Changing a nanobody against a Pseudomonas immunity protein

The target, a Pseudomonas immunity protein or possibly one domain of it: MNIIEQIVKNEPLEEIVTVFALLKPLPHLDMMIRRHNPELVQHGELERTYTKLFEAGILAIGQKGLCIKGPNWKAPKFFLEKRYT

The starting binder, a nanobody of 124 residues: DVQLVESGGGLVQPGGSLRLSCAASGRTSSIYLMGWFRQAPGKEREFIGAIRWKDEITYYAVSEKGRFTISRDNSKNTLYLQMNSLRPEDTAVYYCAASTNRFLNFEPGYFNYWGQGTLVTVSS

A model of the two together, with the target as the first chain:
Amino acid sequence: MNIIEQIVKNEPLEEIVTVFALLKPLPHLDMMIRRHNPELVQHGELERTYTKLFEAGILAIGQKGLCIKGPNWKAPKFFLEKRYT
Amino acid sequence: DVQLVESGGGLVQPGGSLRLSCAASGRTSSIYLMGWFRQAPGKEREFIGAIRWKDEITYYAVSEKGRFTISRDNSKNTLYLQMNSLRPEDTAVYYCAASTNRFLNFEPGYFNYWGQGTLVTVSS
């Protein structure tokens, strides 16, 4: 089980998106989440989470379908604690 | 089966304003997301921003810093880009694009339909 799969199974959606929207376009991340923990996104939660994070200034929209860090971006606890390394 | 036609490009002095229009026709009820891109000579196509067609939620690339505003006119199926405080580096061909895929994605390759482009030149 790779590190992304472990994070998707164990962490809150908002924290997953805060990190992985910087690395993968939304459809790719949606596919990964649905493969490993579909309950997180079965009711349109992913797009709502993206929009919420844009409005909060946590994420900003970059190029090539990726996000960049917004002015209010903070590394989630699982990332700071290096739980999966 | 969606056609997009941009208009409103032209020559403008630095600090000026310009409003671009994009008329959508055909099967416009299938549009999920519409957006604006631009491409300067020798550069990659750059995302400016997008609007989710049904509920008009707007999304902007951070590079615009609030100078550009996207809006729509439902009665005409027309997308607008209002550009203020224009600079020479804003000189580019501006493209209107639409996606019928029901997912937020701002990659150029995600948009199925493109206009022909309208040239904006910002110069003294």

The site on the target combines helical residues (L26, P27, D30, R34, E47, Y50, T51, F54) with strands and a loop running from A60 to I68. The nanobody meets it with both its CDR loops and its framework. Numbering is sequential along each chain and follows no antibody scheme. Every structure and outcome here is computed, and none is measured. Each mutant is compared with the parent sequence, the best binder design up to that point.

Q: In CDR3, R102 grazes target E47 and N105 rests on target P27. What follows from R102->K with N105->G?

A: The mutant is a far poorer predicted binder, and the parent sequence stays. The model cannot place it reliably on the target. Glycine may loosen the loop, but its effect cannot be separated from the lysine's.

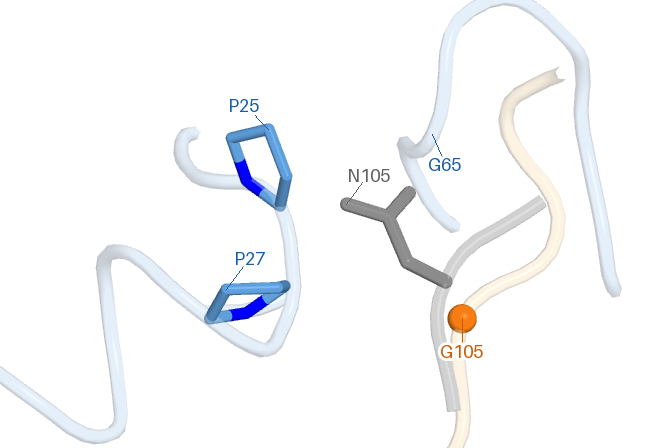
N105->G near target P25, P27 and G65, with the old side chain gray, the new orange and target residues blue. Here and below, any dashes link polar atoms that lie close in one sampled model; some don't hold up in repeat predictions, and the text doesn't count them.

Q: Binder Y59 hydrogen-bonds to target T51 and lies against F54 and I61. F103 touches target P27 and D30, L104 target L26 and E47, and E107 target P25, K64 and G65. What about Y59->V, F103->Y, L104->H and E107->Q together?

A: By the model, binding is far less likely, and the changes are dropped. No trustworthy pose emerges. Shortening the tyrosine and making the leucine polar are plausible costs, though neither is isolated.

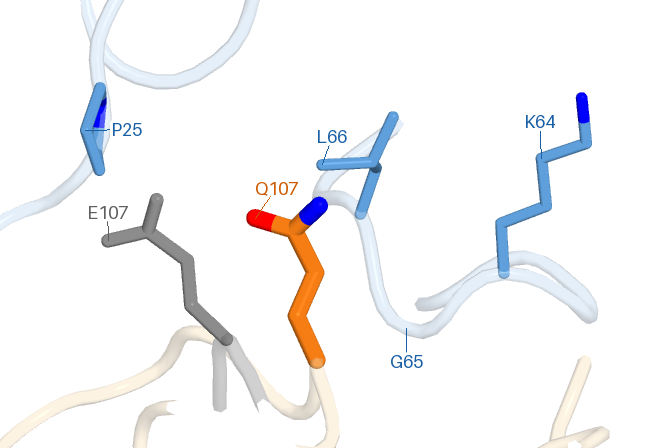
E107->Q beside target P25, K64, G65 and L66.

Q: L33 in CDR1 has no lasting contact with the target. What does L33->T do alone?

A: It gives a far poorer predicted binder, with no dependable placement, and is not kept. Contacts do not explain this. Any influence on loop shape would be indirect and could depend on the surrounding sequence.

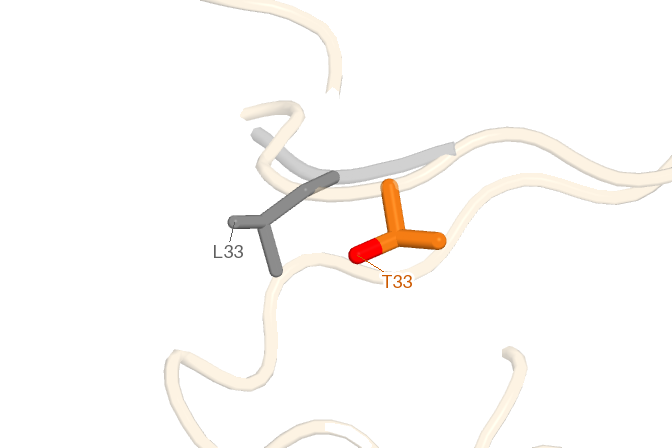
L33->T, with no target residue near enough to draw.

Q: Binder Y32 hydrogen-bonds to target E47, while E107 sits against target P25, K64 and G65. How do Y32->H and E107->Q fare?

A: This is a better predicted binder, and it becomes the parent sequence. H32 makes no steady contact, and Q107 lies on target G65 and L66. Framework F47 now bonds backbone to backbone with target Q63, although binder E44 loses its salt bridge to target K64. A neutral residue at 107 may help seat the target loop, but the credit belongs to the pair.

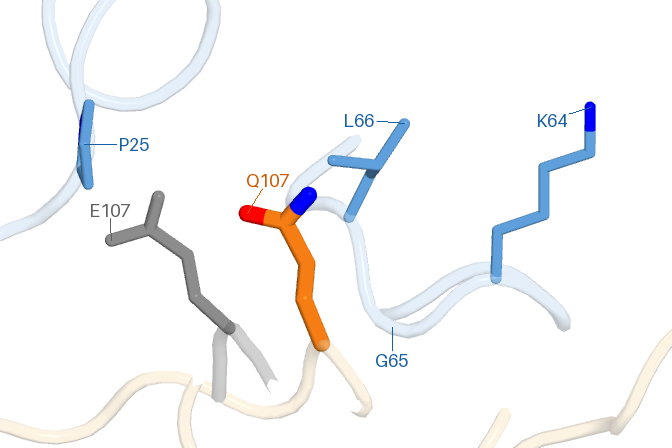
E107->Q among target P25, K64, G65 and L66.

Q: Binder Q107 touches target G65 and L66, and its neighbour P108 only brushes target K64. What happens with Q107->G and P108->E?

A: The mutant is less likely to bind, by the model, so the parent sequence stands. G107 and E108 only skim the target loop. Binder E44 regains its salt bridge, but L104 loses a backbone hydrogen bond to target E47. Lost glutamine packing and a floppier backbone may outweigh the gain.

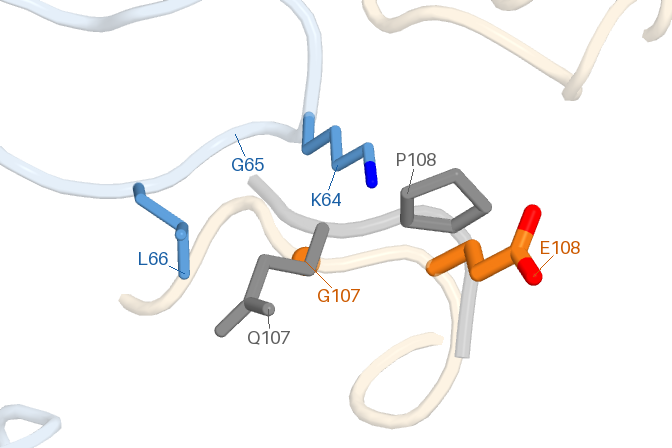
Q107->G and P108->E near target K64, G65 and L66.

Q: Neither H32 in CDR1 nor D55 in CDR2 touches the target consistently. What comes of H32->Y with D55->S?

A: A better predicted binder results, and both changes carry forward. The restored Y32 hydrogen-bonds to target E47, while binder L104 gives up its bond to that residue and its contact with target Y50. The tyrosine may help, or the removal of negative charge at 55 may; this mutant cannot tell us which.

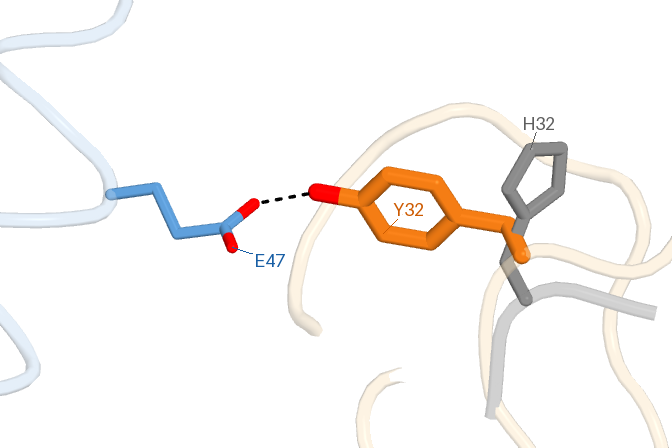
H32->Y with target E47.

Q: Binder L33 still lacks a steady partner, and Q107 rests on target G65 and L66. What do you expect from L33->T with Q107->A?

A: The model makes this one less likely to bind, and it is set aside. T33 finds no partner, and A107 only grazes target K64 and G65. Binder Y32 loses its hydrogen bond, F103 leaves target L26 and F106 leaves target F54, which suggests a shift in how the loops sit.

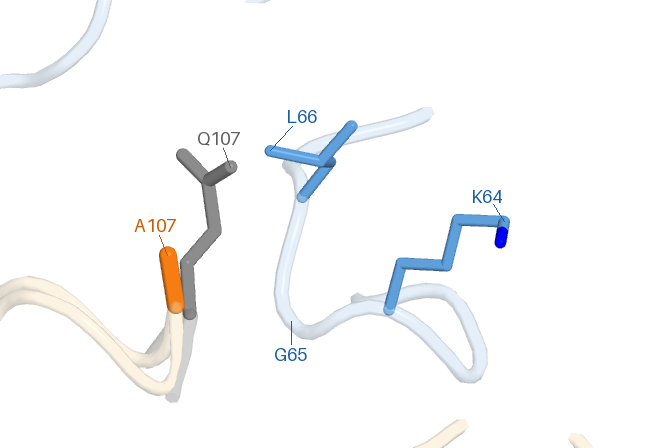
Q107->A beside target K64, G65 and L66.

Q: Take four binder aromatics: Y59 on target T51 and F54, F103 on target L26, P27 and D30, F106 on target F54, I61 and G65, and Y110 just reaching target P25 and P27. What about Y59->R, F103->V, F106->R and Y110->E?

A: The mutant is a far poorer predicted binder and is discarded. It has no convincing pose. Putting charged arginines against the hydrophobic patch at target F54 and I61 is a likely part of the cost.

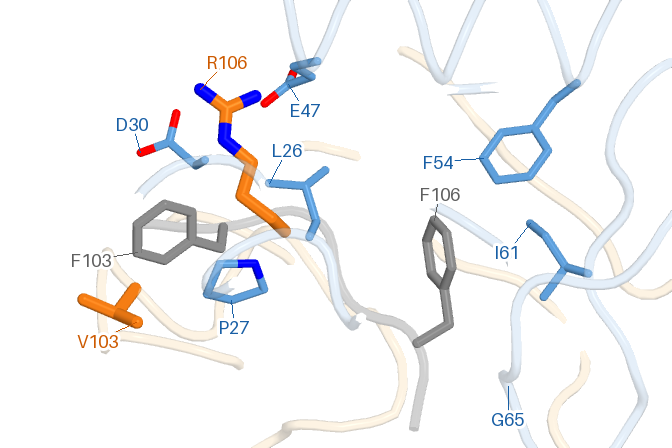
F106->R and F103->V laid onto the parent's pose, near target L26, P27, D30, F54 and I61.

Q: Binder F103 covers target L26, P27 and D30, N105 brushes target P25 and P27, Q107 meets target G65 and L66, and L33 has no steady contact. Where do L33->T, F103->A, N105->G and Q107->A lead?

A: They lead to a better predicted binder, the new parent sequence. A103 keeps target P27 and D30, G105 skims target L26 and P27, and A107 forms a backbone-to-backbone hydrogen bond with target G65. T33 still has no partner. Binder Y59 replaces Y32 in bonding to target E47, and L104 regains target Y50. Since L33->T with Q107->A fares worse on the same parent, the added pair at 103 and 105 makes the difference, perhaps because smaller residues let CDR3 settle differently.

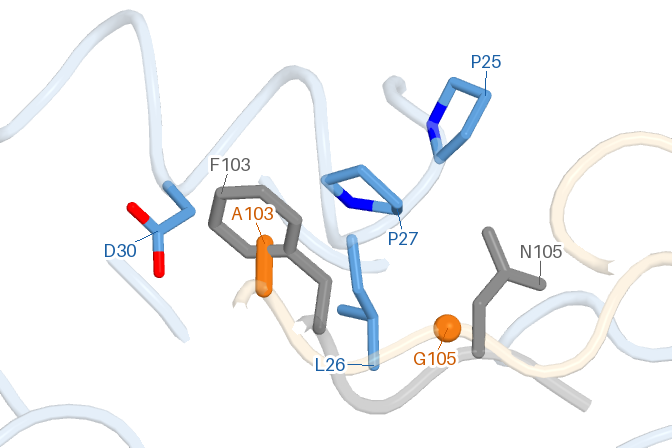
F103->A and N105->G by target P25, L26, P27 and D30.

Q: Binder F106 nestles among target L26, F54, I61 and G65. What does one added hydroxyl, F106->Y, do?

A: It makes binding far less likely, by the model, and phenylalanine stays. Y106 keeps target L26, I61 and G65 but loses F54. This largely nonpolar pocket probably lacks the room, or a hydrogen-bond partner, for the hydroxyl.

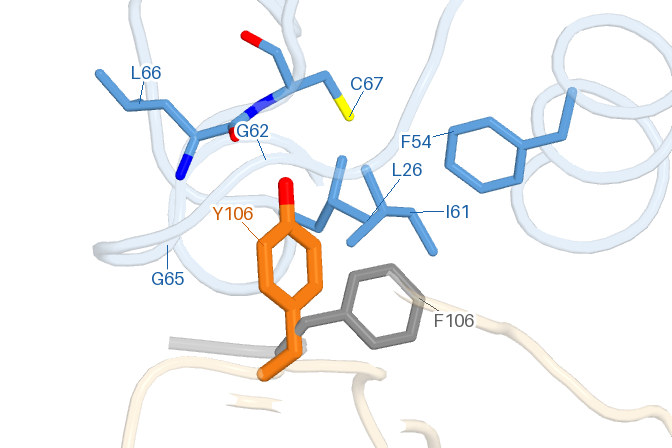
F106->Y amid target residues including L26, F54, I61 and G65.

Q: Binder A103 lies against target P27 and D30. How does A103->Y compare?

A: It is about as likely to bind, by the model, and the parent sequence is retained. Y103 adds contact with target L26 and a hydrogen bond to target D30, while binder Y59 loses its bond to target E47. The position apparently has room for a ring, with gains and losses that may cancel.

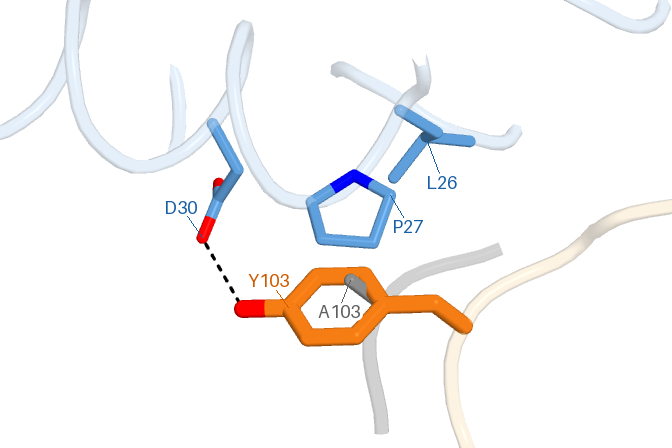
A103->Y with target L26, P27 and D30.

Q: Binder L104 leans on target Y50, and F106 occupies the pocket of target L26, F54, I61 and G65. What about L104->D with F106->I?

A: We get a far poorer predicted binder with no reliable pose, and neither change is kept. Aspartate puts a charge where leucine meets a ring, and isoleucine, though hydrophobic, lacks phenylalanine's reach and flat face. Either could be responsible.

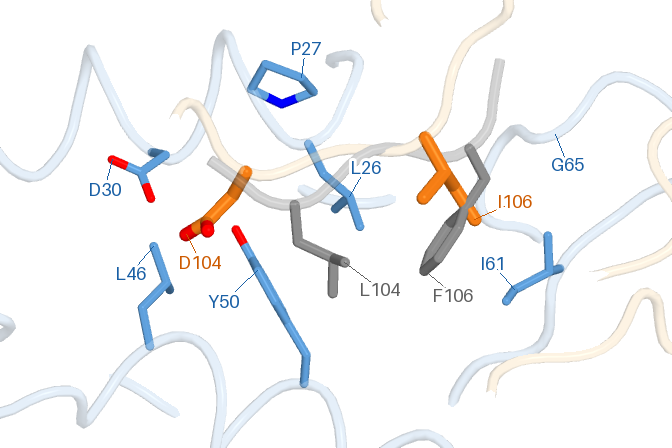
F106->I and L104->D laid onto the parent's pose, near target L26, Y50, I61 and G65.

Q: Binder G105 scarcely reaches target L26 and P27. What is the effect of G105->A?

A: Predicted binding is essentially unchanged, so glycine remains. The new methyl rests on target P27, while binder A103 loses target D30 and Y59 its bond to target E47. A small side chain seems to fit without net benefit.

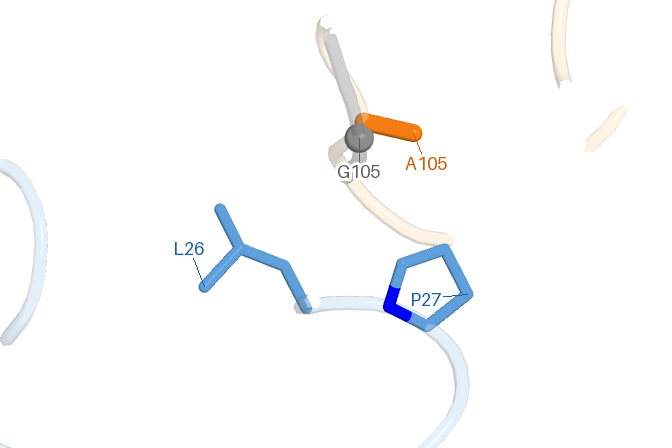
G105->A next to target L26 and P27.

Q: With G105 still grazing target L26 and P27, and A107 bonded through its backbone to target G65, what do G105->D and A107->L bring?

A: By the model, this mutant is far less likely to bind, and it goes no further. Its placement is uncertain. Aspartate may sit badly by the nonpolar target L26 and P27, or branched leucine may crowd the target loop.

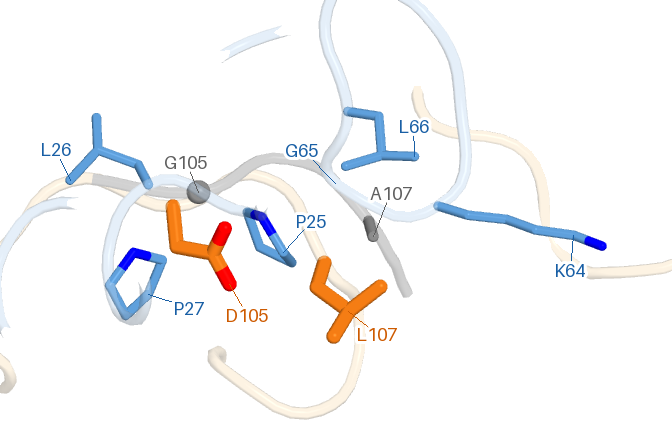
A107->L and G105->D near target L26, P27, K64, G65 and L66.

Q: R52 in CDR2 forms a salt bridge with target E47, and L104 meets target Y50. G105 lightly touches target L26 and P27, as P108 does target K64. How about R52->N, L104->V, G105->M and P108->D?

A: The result is a far poorer predicted binder, leaving the parent sequence in place. No clear pose is found. Asparagine cannot make the salt bridge, a reasonable suspect, but the three CDR3 changes could matter as much.

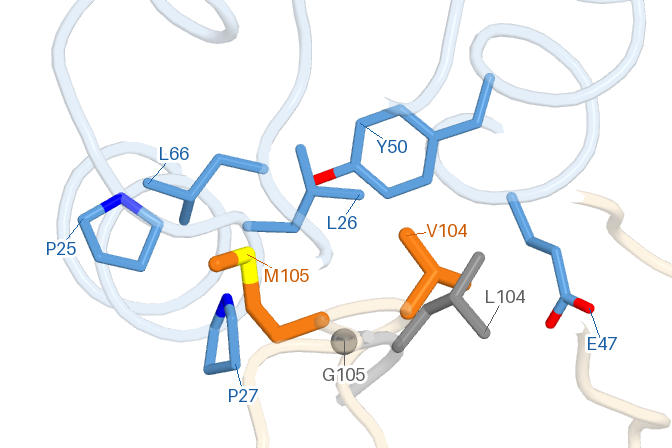
L104->V and G105->M laid onto the parent's pose, near target L26, P27, E47 and Y50.

Q: Binder Y59 hydrogen-bonds to target E47 and T51 and shares target F54 and I61 with F106. A107 bonds to target G65, and P108 brushes target K64. What follows from Y59->F, F106->T, A107->H and P108->Y?

A: Binding becomes far less likely in the model, and all four are dropped. With no credible pose, we can only infer that losing the hydroxyl at 59 or the ring at 106 contributes.

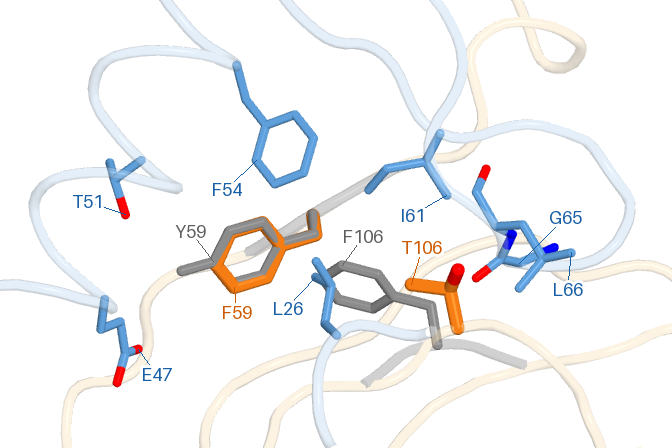
F106->T and Y59->F laid onto the parent's pose, near target L26, E47, T51, F54 and I61.

Q: Binder Y59 bonds to target E47 and T51, L104 touches target Y50, F106 fills the pocket by target F54 and I61, and A107 bonds to target G65. What of Y59->L, L104->D, F106->H and A107->T?

A: This is a far poorer predicted binder, which the model cannot position with confidence, and the parent sequence holds. Polar residues at 104 and 106 plausibly spoil the hydrophobic fit, and leucine cannot supply Y59's hydrogen bonds.

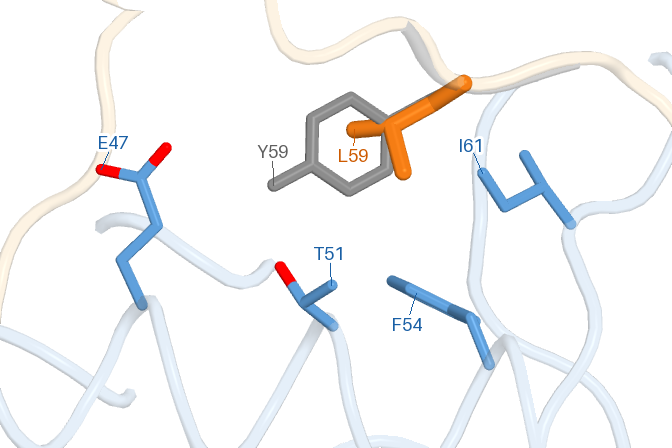
Y59->L laid onto the parent's pose, with target E47, T51, F54 and I61.

Q: Binder P108 makes only glancing contact with target K64. What does P108->E do by itself?

A: The mutant is more likely to bind, by the model, and the change is kept. E108 still only grazes target K64, but framework E44 regains its salt bridge to that lysine, as it does when P108->E accompanies Q107->G. The benefit may therefore be indirect, through a freer backbone or a more negative surface near the lysine.

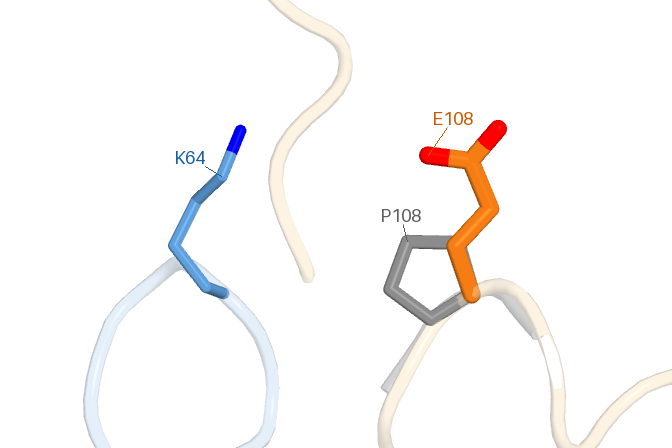
P108->E beside target K64.

That mutant is the best design overall, a far better predicted binder than the start, with a confidently modelled interface. Its net changes are L33->T, D55->S, F103->A, N105->G, E107->A and P108->E.

Its sequence: DVQLVESGGGLVQPGGSLRLSCAASGRTSSIYTMGWFRQAPGKEREFIGAIRWKSEITYYAVSEKGRFTISRDNSKNTLYLQMNSLRPEDTAVYYCAASTNRALGFAEGYFNYWGQGTLVTVSS

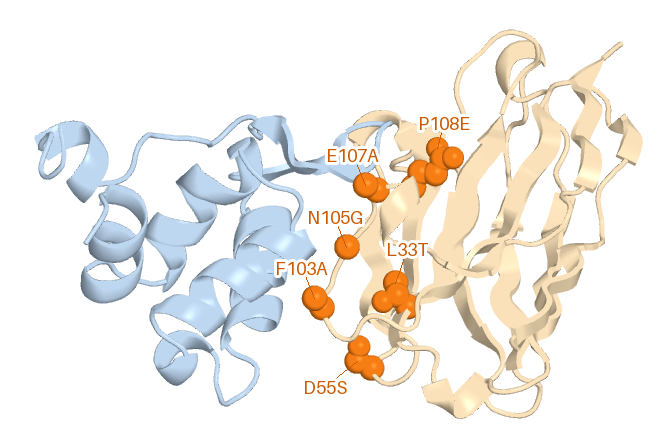
The whole final complex, target pale blue and binder pale orange, with side chains that differ from the start as orange spheres.

What, then, does this target want? The predictions favor phenylalanine at binder position 106, in the pocket of target L26, F54, I61 and G65, where even tyrosine is costly. They also favor keeping L104 against target Y50, Y59 with its ring on target F54 and I61 and its hydroxyl at target E47 and T51, and R52 paired with target E47. The case for those three is less direct, since they change only in combinations.

Along the target's strands and loop, the favored design uses backbone hydrogen bonds: binder V62 to target I61, binder F47 to target Q63 and binder A107 to target G65. It also offers acidic residues near target K64, with E44 making the salt bridge and E108 close by. Alanine at 103 and glycine at 105 work well together, though tyrosine at 103 or alanine at 105 does about as well.

The predictions disfavor mutants that put polar or charged residues at 104 or 106, or that give up Y59 or R52. They also caution against judging a change apart from its background: L33->T alone is very costly in the starting sequence, yet the best predicted binder carries it.